Q: Which surface of the target does this binder cover? The target is a DUF2383 domain-containing protein from Bacillota, and the binder is a 64-residue minibinder.
Target sequence: MNNDTISLLQECSAGANMAMSAIDQVLEGVEDPALRDALTESRRVHDRIGGETRSLLRAQGQEGKAANPVAQSMAWLKTNWKLTVRPGDETVADLIVDGCNMGVKSLTRYQNQYPAASGHARALAGQLIDAEEQLSNELRRYL
Starting binder sequence: NKKKKKKKKKKKKEKLAFLLEKMDELMFELEQLVKKVDNGDDDDDTKNDLREALEYAFSFLSDL

Predicted structure:
């Protein structure tokens, strides 16, 4: 496994962890059952992709990368601030859609940064991008 | 129900004050990450982490 493959997989692992953390932080504040179902399903998809990413890394003696702790804490702070100021499904959707857009941007940047990554690693990054875009599209009606 | 509204407003203010204290701690952590890159600890992993941290910080501050 070359260095680009390892690096891209590690960023996929961190991104999947960040997404699941963001979803977990908003679930208690969700009012509409359909919104809760969309978030729960997306969390399961991110967990599956993250699990596959970690399995590939472990096969090479590597560990999955945890979410960036400073970025995760900034996201936590924003989430708690906005939900304290204005709780409700619109705020949940606003937070998650923003996070999805940032995730797509970051994962796309990593794909370009690691051009020699294997086809499998690039496909997993693509699946995460698709998951983020799907979640964003599903939540738009709550804005 | 004025007593309940006053309690709810007080709890909200206390939570926002708590979050401001956490913001101070987090700005310190961000500063440490900047110093790490500035001191030449600037492998790809560290630079990616700093970029993401700054993007999330900017996203929050621009929404205030």
């Amino acid at each position: 496994m070359n260095n680009d493959t390892i690096s891209l997989l590690q960023e996929c692992s961190a991104g999947a962890n960040m997404a699941m953390s963001a979803i977990d932080q908003v679930l208690e504040g969700v009012e509409d059952p359909a919104l809760r179902d969309a978030l729960t399903e997306s969390r399961r998809v991110h967990d599956r992709i993250g699990g596959e990413t970690r399995s590939l890394l472990r096969a090479q003696g590597q560990e999955g990368k945890a979410a960036n702790p400073v970025a995760q804490s900034m996201a936590w702070l924003k989430t708690n601030w906005k939900l304290t100021v204005r709780p409700g499904d619109e705020t949940v959707a606003d937070l998650i859609v923003d996070g999805c857009n940032m995730g797509v941007k970051s994962l796309t940047r990593y794909q370009n940064q690691y051009p020699a990554a294997s086809g499998h690693a690039r496909a997993l990054a693509g699946q995460l991008i698709d998951a983020e875009e799907q979640l964003s599209n599903e939540l738009r009606r709550y804005l | 129900n004025k007593k309940k509204k006053k309690k709810k407003k007080k709890k909200k203010k206390e939570k926002l004050a708590f979050l401001l204290e956490k913001m101070d701690e987090l700005m310190f952590e961000l500063e440490q990450l900047v110093k790490k890159v500035d001191n030449g600890d600037d492998d790809d992993d560290t630079k990616n982490d700093l970029r993401e941290a700054l993007e999330y910080a900017f996203s929050f501050l621009s929404d205030l």

A: Mostly a helical face with a greasy strip and charged residues around it. The binder's helix 1 lies along target Met74, Trp76, Leu77 and Trp81. Its helix 2 covers target Val70, Ala71 and Met102, and reaches target Glu11, Arg109 and Tyr110. No binding has been measured here: the structures and the effects of every change are computed. The starting design is the first current lead.

Q: Rate the first candidate, F18H, L20M, L26I and A53P together, as positive, negative or null for affinity.

A: Negative, most likely, and by a large margin, so the current lead stays. Binder Met20 still touches target Trp81, and Ile26 keeps Leu26's contacts with target Ser73, Met74 and Leu77. His18 loses a marginal contact with target Trp76. Pro53 still meets target Val70, but nearby binder Asp45 loses its salt bridge with target Lys65. Proline fits poorly inside a helix, which may contribute, though four changes came together.

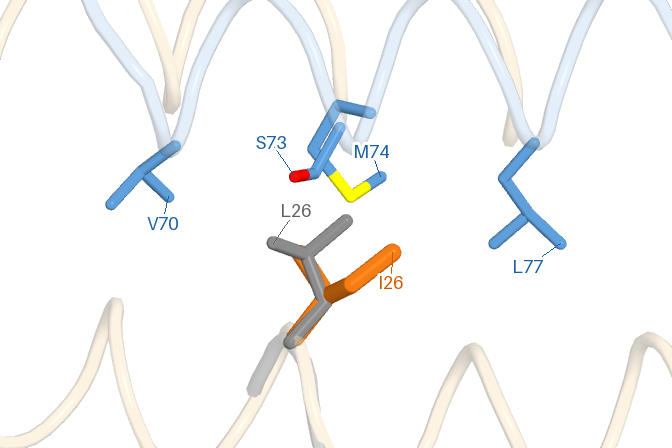
L26I beside target Val70, Ser73, Met74 and Leu77, with the old side chain in gray, the new one in orange and the target's residues in blue. Here and below, any dashes link polar atoms that lie close in one sampled model; the text follows the consensus of the predictions, so the two can differ.

Q: Is complex formation with the target favoured or disfavoured by L16E alone?

A: Strongly disfavoured, by prediction, and the change is dropped. Binder Leu16, on helix 1, rests on target Trp81 and Thr84. Glu16 only grazes Trp81, and neighbouring binder Lys12 loses its contact with Thr84 and its hydrogen bond to the backbone of target Val85. The likely reason is that a negative charge is a poor replacement for a greasy side chain against tryptophan.

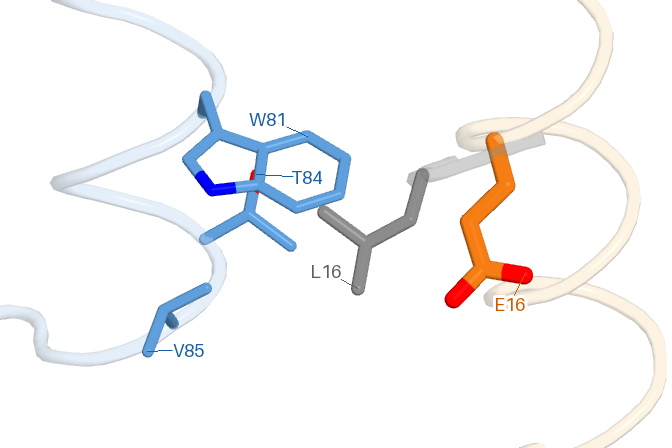
L16E beside target Trp81, Thr84 and Val85.

Q: How does the candidate with L16V, K22L, A53M and E55F compare with the current lead in affinity for the target?

A: It is expected to fall far short, and the lead is unchanged. In the lead, binder Leu16 packs against target Trp81 and Thr84, Lys22 against target Trp76, and Ala53 against target Val70, while Glu55 forms a salt bridge with target Arg109. The altered complex is not predicted with confidence, so its new contacts cannot be read. Larger side chains at 53 and 55 may crowd helix 2, but the blame cannot be divided.

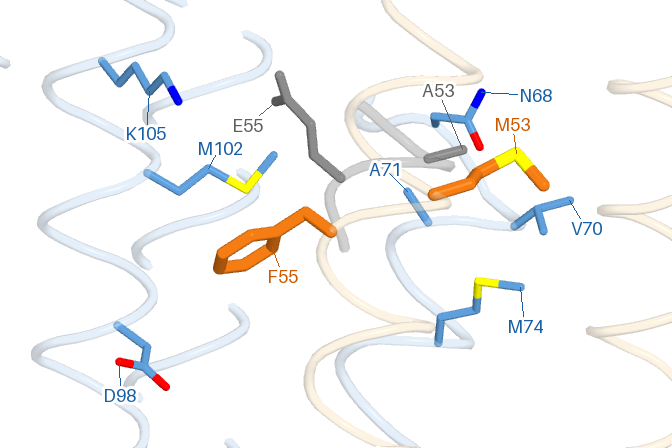
A53M and E55F beside target Asn68, Val70, Ala71, Met74, Asp98, Met102 and Lys105.

Q: What do N48Q, A53I, Y56F and L64W do to the binder's affinity for the target?

A: They lower it greatly, according to the predictions, and none is kept. Binder Asn48 hydrogen-bonds target Glu11, Gln113 and Tyr114. Ala53 touches target Val70, Tyr56 sits among target Met18, Ala71, Ala75 and Met102, and Leu64 covers target Trp81. With all four replaced, no reliable arrangement emerges. Added bulk at 53 and 64 is one possible cause, and nothing here separates it from the other changes.

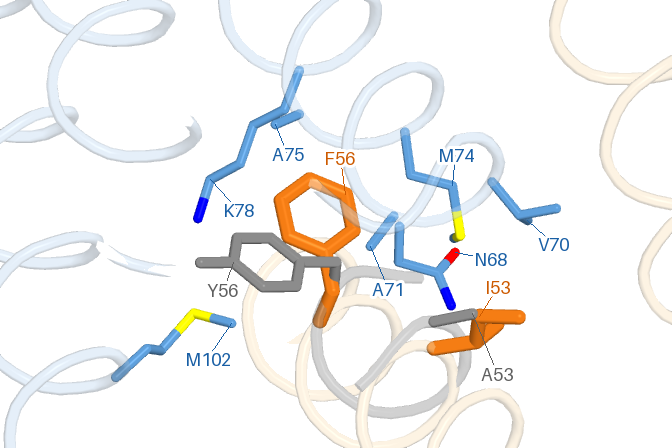
Y56F and A53I beside target Asn68, Val70, Ala71, Met74, Ala75, Lys78 and Met102.

Q: Rate M23F, L33E, D45G and R51Q, made together, as positive, negative or null.

A: Positive, most likely, and this candidate becomes the current lead. Binder Phe23 reaches target Met74 as well as Leu77, where Met23 met only Leu77. Gln51 still packs on target Arg109 without Arg51's matching positive charge, a plausible source of relief. Gly45 gives up a salt bridge with target Lys65, but also removes a negative charge near target Glu11. Position 33 has no steady contact with the target. The gain belongs to the group.

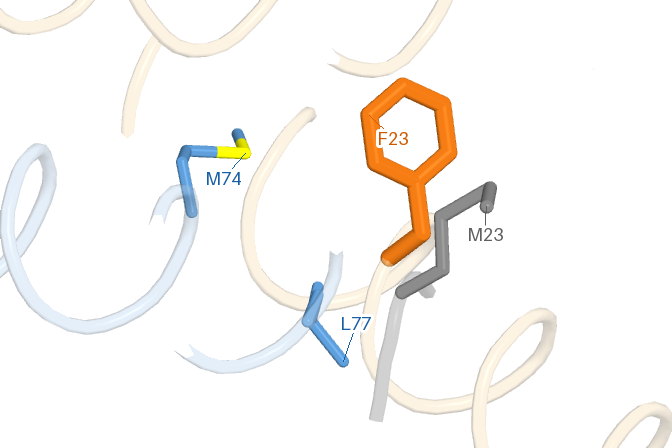
M23F beside target Met74 and Leu77.

Q: Is complex formation favoured or disfavoured by L19M, L26I, E55A and D63P on that new lead?

A: Disfavoured, and heavily, in the predictions; the lead holds. Binder Met19 keeps target Leu77, Asn80 and Trp81, gains Thr84 and loses Trp76. Ile26 again keeps all of Leu26's contacts. Ala55 loses the salt bridge with target Arg109, and Pro63 loses those that Asp63 makes with target Lys78 and Lys82. Losing these opposite-charge pairings probably hurts, although the changes are not tested apart.

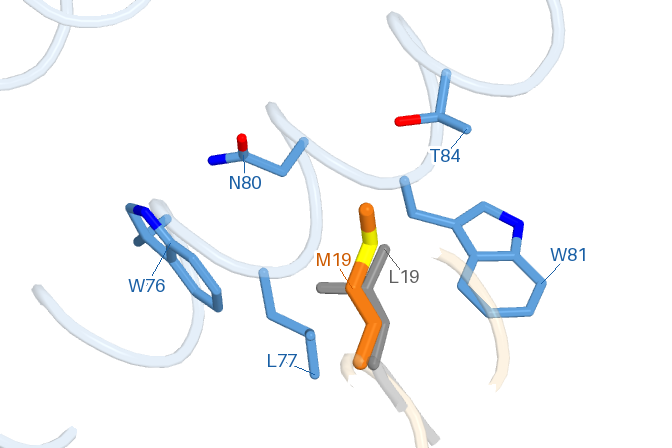
L19M beside target Trp76, Leu77, Asn80, Trp81 and Thr84.

Q: How does a candidate with K22R, F23N, N48H and Y56M compare with the current lead?

A: It is predicted to be much weaker, and nothing carries forward. Before the changes, binder Phe23 packs on target Met74 and Leu77, Asn48 hydrogen-bonds target Glu11, Gln113 and Tyr114, and Tyr56 touches target Ala71, Met74, Ala75 and Met102. Lys22 only grazes Leu77. Afterwards the placement is too uncertain to interpret. Polar Asn23 facing greasy residues is a reasonable suspect, but only one of four.

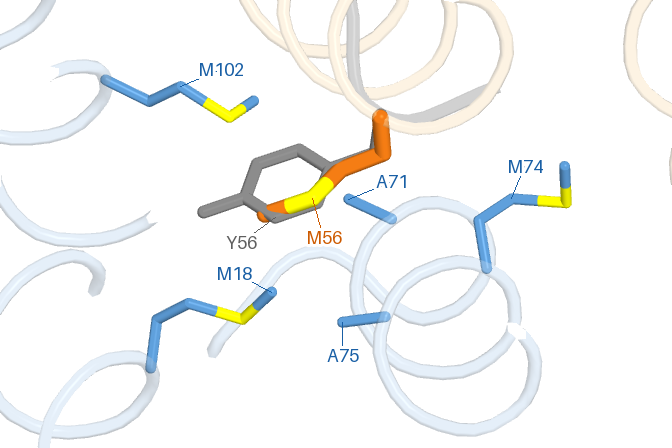
Y56M beside target Met18, Ala71, Met74, Ala75 and Met102.

Q: What does E52V, on its own, do to the binder's affinity for the target?

A: Nothing meaningful is expected; affinity holds about steady, and Glu52 stays in the lead. Glu52 and Val52 both touch target Ala71 from helix 2. Around Val52, binder Ala53 gains a contact with Ala71 and Gly45 a backbone hydrogen bond to target Lys65, while Tyr56 loses Ala71 and Ser59 loses target Met102. These small gains and losses may simply offset one another.

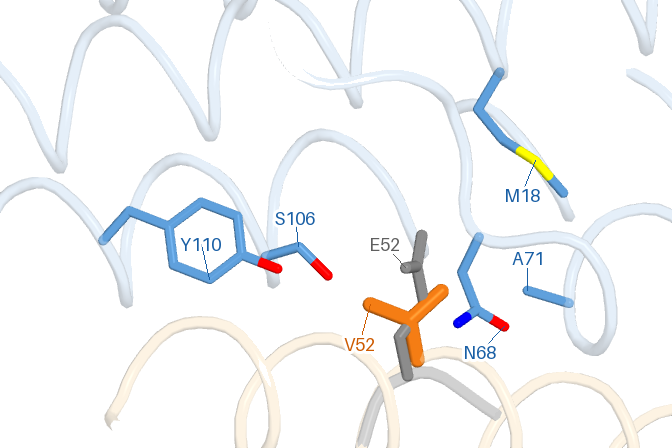
E52V beside target Met18, Asn68, Ala71, Ser106 and Tyr110.

Q: Rate K15Q, E52M, E55M and L64E together: positive, negative or null?

A: Negative, most likely, though not among the steepest drops. The current lead remains. Binder Gln15 keeps its contact with target Thr84, and Met52 keeps target Ala71. Glu64 still covers target Trp81 and adds a hydrogen bond to it. Met55 trades Glu55's salt bridge with target Arg109 for contact with target Met102. Losing that charge pairing without a new polar partner may be part of the cost, but the group hides each share.

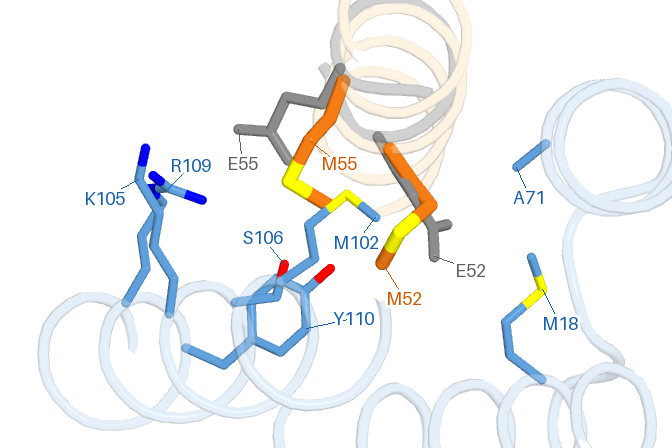
E52M and E55M beside target Met18, Ala71, Met102, Lys105, Ser106, Arg109 and Tyr110.

Q: Is complex formation favoured or disfavoured by L16V, L26N, N48V and Q51Y?

A: Strongly disfavoured, as modelled, so all four are set aside. The lead has binder Leu16 on target Trp81, Thr84 and Val85, Leu26 on target Ser73, Met74 and Leu77, Gln51 on target Arg109, and Asn48 hydrogen-bonded to target Glu11, Gln113 and Tyr114. The candidate yields no trustworthy pose. Polar Asn26 next to Met74 and Leu77 is a likely mismatch, though not a proven culprit.

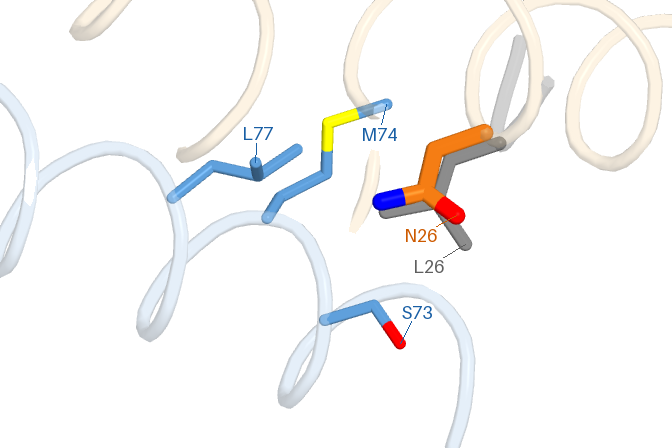
L26N beside target Ser73, Met74 and Leu77.

Q: How does the candidate carrying L50V, A53F, A57L and L64N compare with the current lead?

A: It should bind far less well, by prediction, and the lead is kept. On helix 2, binder Ala53 touches target Val70 and Ala57 touches target Met74. Leu50 has no steady contact with the target, and Leu64 packs on target Trp81. The new complex cannot be placed with confidence. Phe53 and Leu57 are much larger than alanine and may not fit between the helices, but this remains a guess about a group of four.

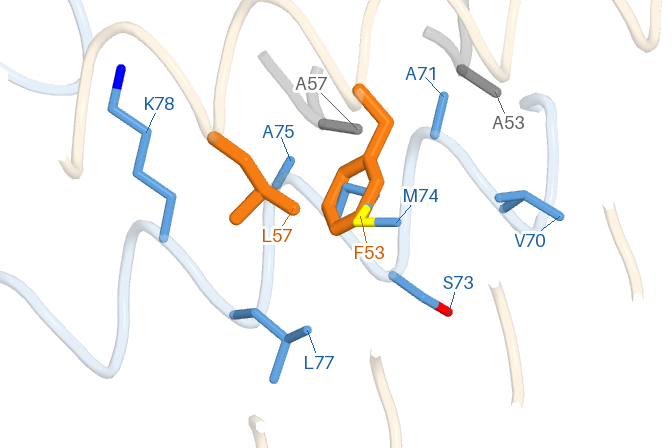
A53F and A57L, laid onto the earlier design's pose, beside target Val70, Ala71, Ser73, Met74, Ala75, Leu77 and Lys78.

Q: What does L64Y alone do to the binder's affinity for the target?

A: It lowers it sharply, the predictions say, and Leu64 stays. Binder Tyr64 still packs on target Trp81 and even adds a hydrogen bond to it. Elsewhere, binder Lys22 gains target Trp76, Tyr56 loses target Met74, and Asp63 loses its packing on target Lys82. These modest shifts do not explain so large a drop.

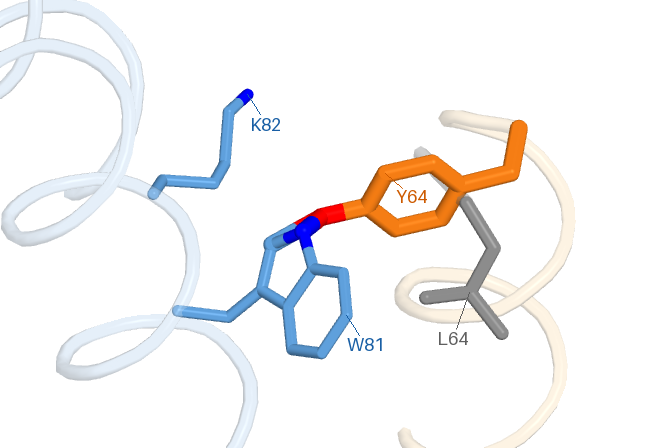
L64Y beside target Trp81 and Lys82.

Q: Rate L26V, again a single change, as positive, negative or null.

A: Positive, most likely, and L26V joins the current lead. Binder Val26 keeps all three of Leu26's contacts, with target Ser73, Met74 and Leu77. Binder Leu30, further along helix 1, now meets target Val70, and Asp63 packs on target Lys78. A slightly smaller side chain may let the helix settle better here.

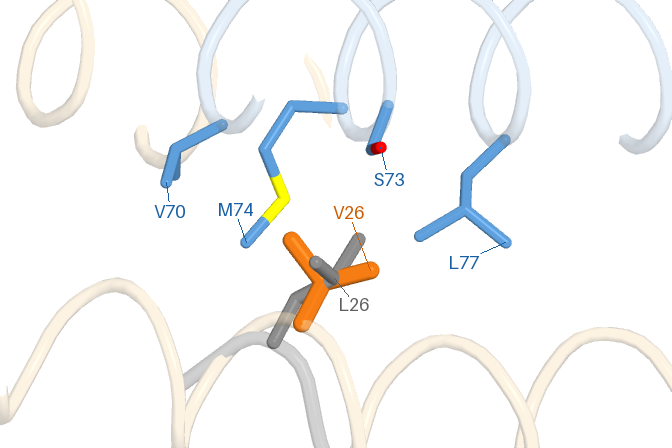
L26V beside target Val70, Ser73, Met74 and Leu77.

Q: Is complex formation favoured or disfavoured by F18Y, D49E, F60A and D63P?

A: Disfavoured by a wide margin, in the computed comparison, and the lead is unchanged. Binder Ala60 keeps target Lys78 but loses Phe60's contacts with target Leu77 and Trp81. Glu49 loses Asp49's salt bridge with target Lys65, and Pro63 loses the pairings with target Lys78 and Lys82. Tyr18 still just grazes target Trp76. Binder Glu52 gains a salt bridge with target Arg109, evidently not enough. The lost aromatic bulk at 60 probably matters, but its share is unknown.

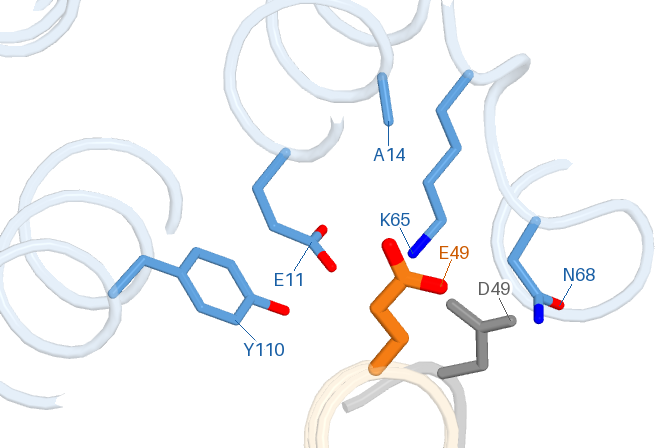
D49E beside target Glu11, Ala14, Lys65, Asn68 and Tyr110.

Q: How does the candidate with D44P, E52V, E55H and L64A compare with the current lead?

A: It is predicted to outperform it, and it becomes the new lead. Binder Pro44 packs on target Gln113 and Tyr114, which Asp44 hardly met. Val52 touches target Met102 as well as Ala71. His55 gives up the salt bridge with target Arg109, but hydrogen-bonds target Asp98 and packs on Met102. Ala64 still touches target Trp81. Binder Asn48 exchanges its earlier hydrogen bonds for one to target Ser106. The added greasy contact around Met102 may help; E52V alone was neutral on an earlier lead, so the gain cannot be pinned on it.

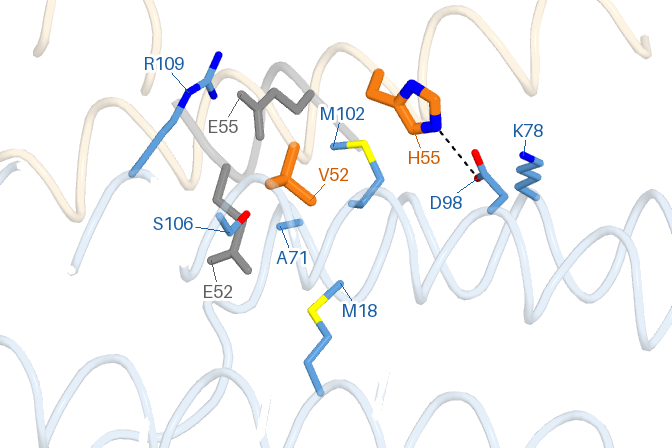
E52V and E55H beside target Met18, Ala71, Lys78, Asp98, Met102, Ser106 and Arg109.

Q: What does L16Q do to the affinity of this lead for the target?

A: Nothing meaningful, by prediction, so Leu16 stays. Binder Gln16 keeps target Trp81 but loses target Thr84 and Val85. Glutamine is polar but uncharged, which may be why it is tolerated where glutamate was not.

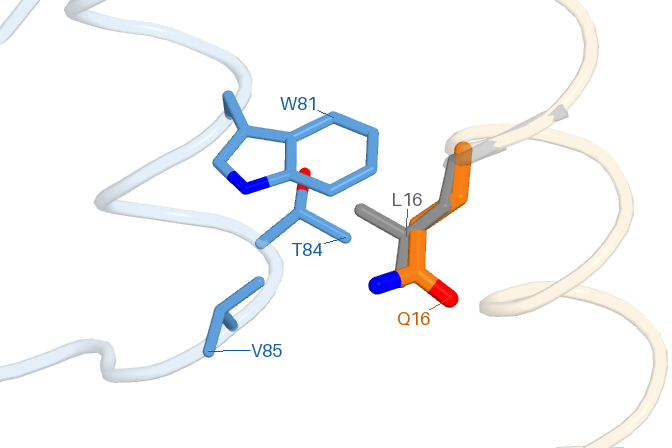
L16Q beside target Trp81, Thr84 and Val85.

Q: Which design is the overall best, and how does it differ from the start?

A: The lead built from M23F, L33E, D45G and R51Q, then L26V, then D44P, E52V, E55H and L64A. It is predicted to bind far better than the starting design.
Final binder sequence: NKKKKKKKKKKKKEKLAFLLEKFDEVMFELEQEVKKVDNGDDDPGTKNDLQVALHYAFSFLSDA

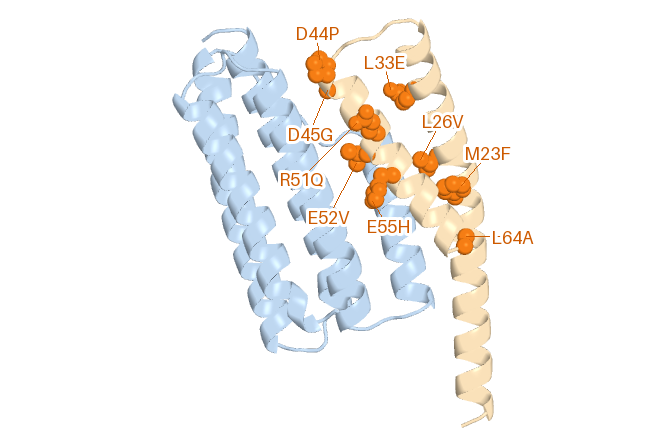
The whole final complex, with the target in pale blue, the binder in pale orange, and the side chains that differ from the start as orange spheres.

Q: What does this target want from a binder?

A: The predictions favor a greasy helix 1 against target Met74, Trp76, Leu77 and Trp81: leucine at 19 and 20, phenylalanine at 23, valine at 26 and leucine at 30. Position 16 accepts leucine or glutamine, but not the negative charge of glutamate.

On helix 2, they favor small alanines at 53 and 57, near target Val70 and Met74. Every larger residue tried there sat in a losing group, so that lesson is probable rather than isolated. The same doubt applies to keeping Asn48, Tyr56, Phe60 and Asp63, the last of which faces target Lys78 and Lys82. Valine at 52 and histidine at 55 suit the area around target Met102 and Asp98, at least in combination. Near target Arg109, uncharged Gln51 looks safer than another positive charge.

At the end of the chain, alanine at 64 works within its winning group, while tyrosine is clearly disfavoured despite its contacts. Touching target Trp81 is therefore not enough by itself. What to avoid is a negative charge at 16, and probably proline within helix 2 at 53 or 63, bulk at 53 and 57, and polar side chains at 23 and 26.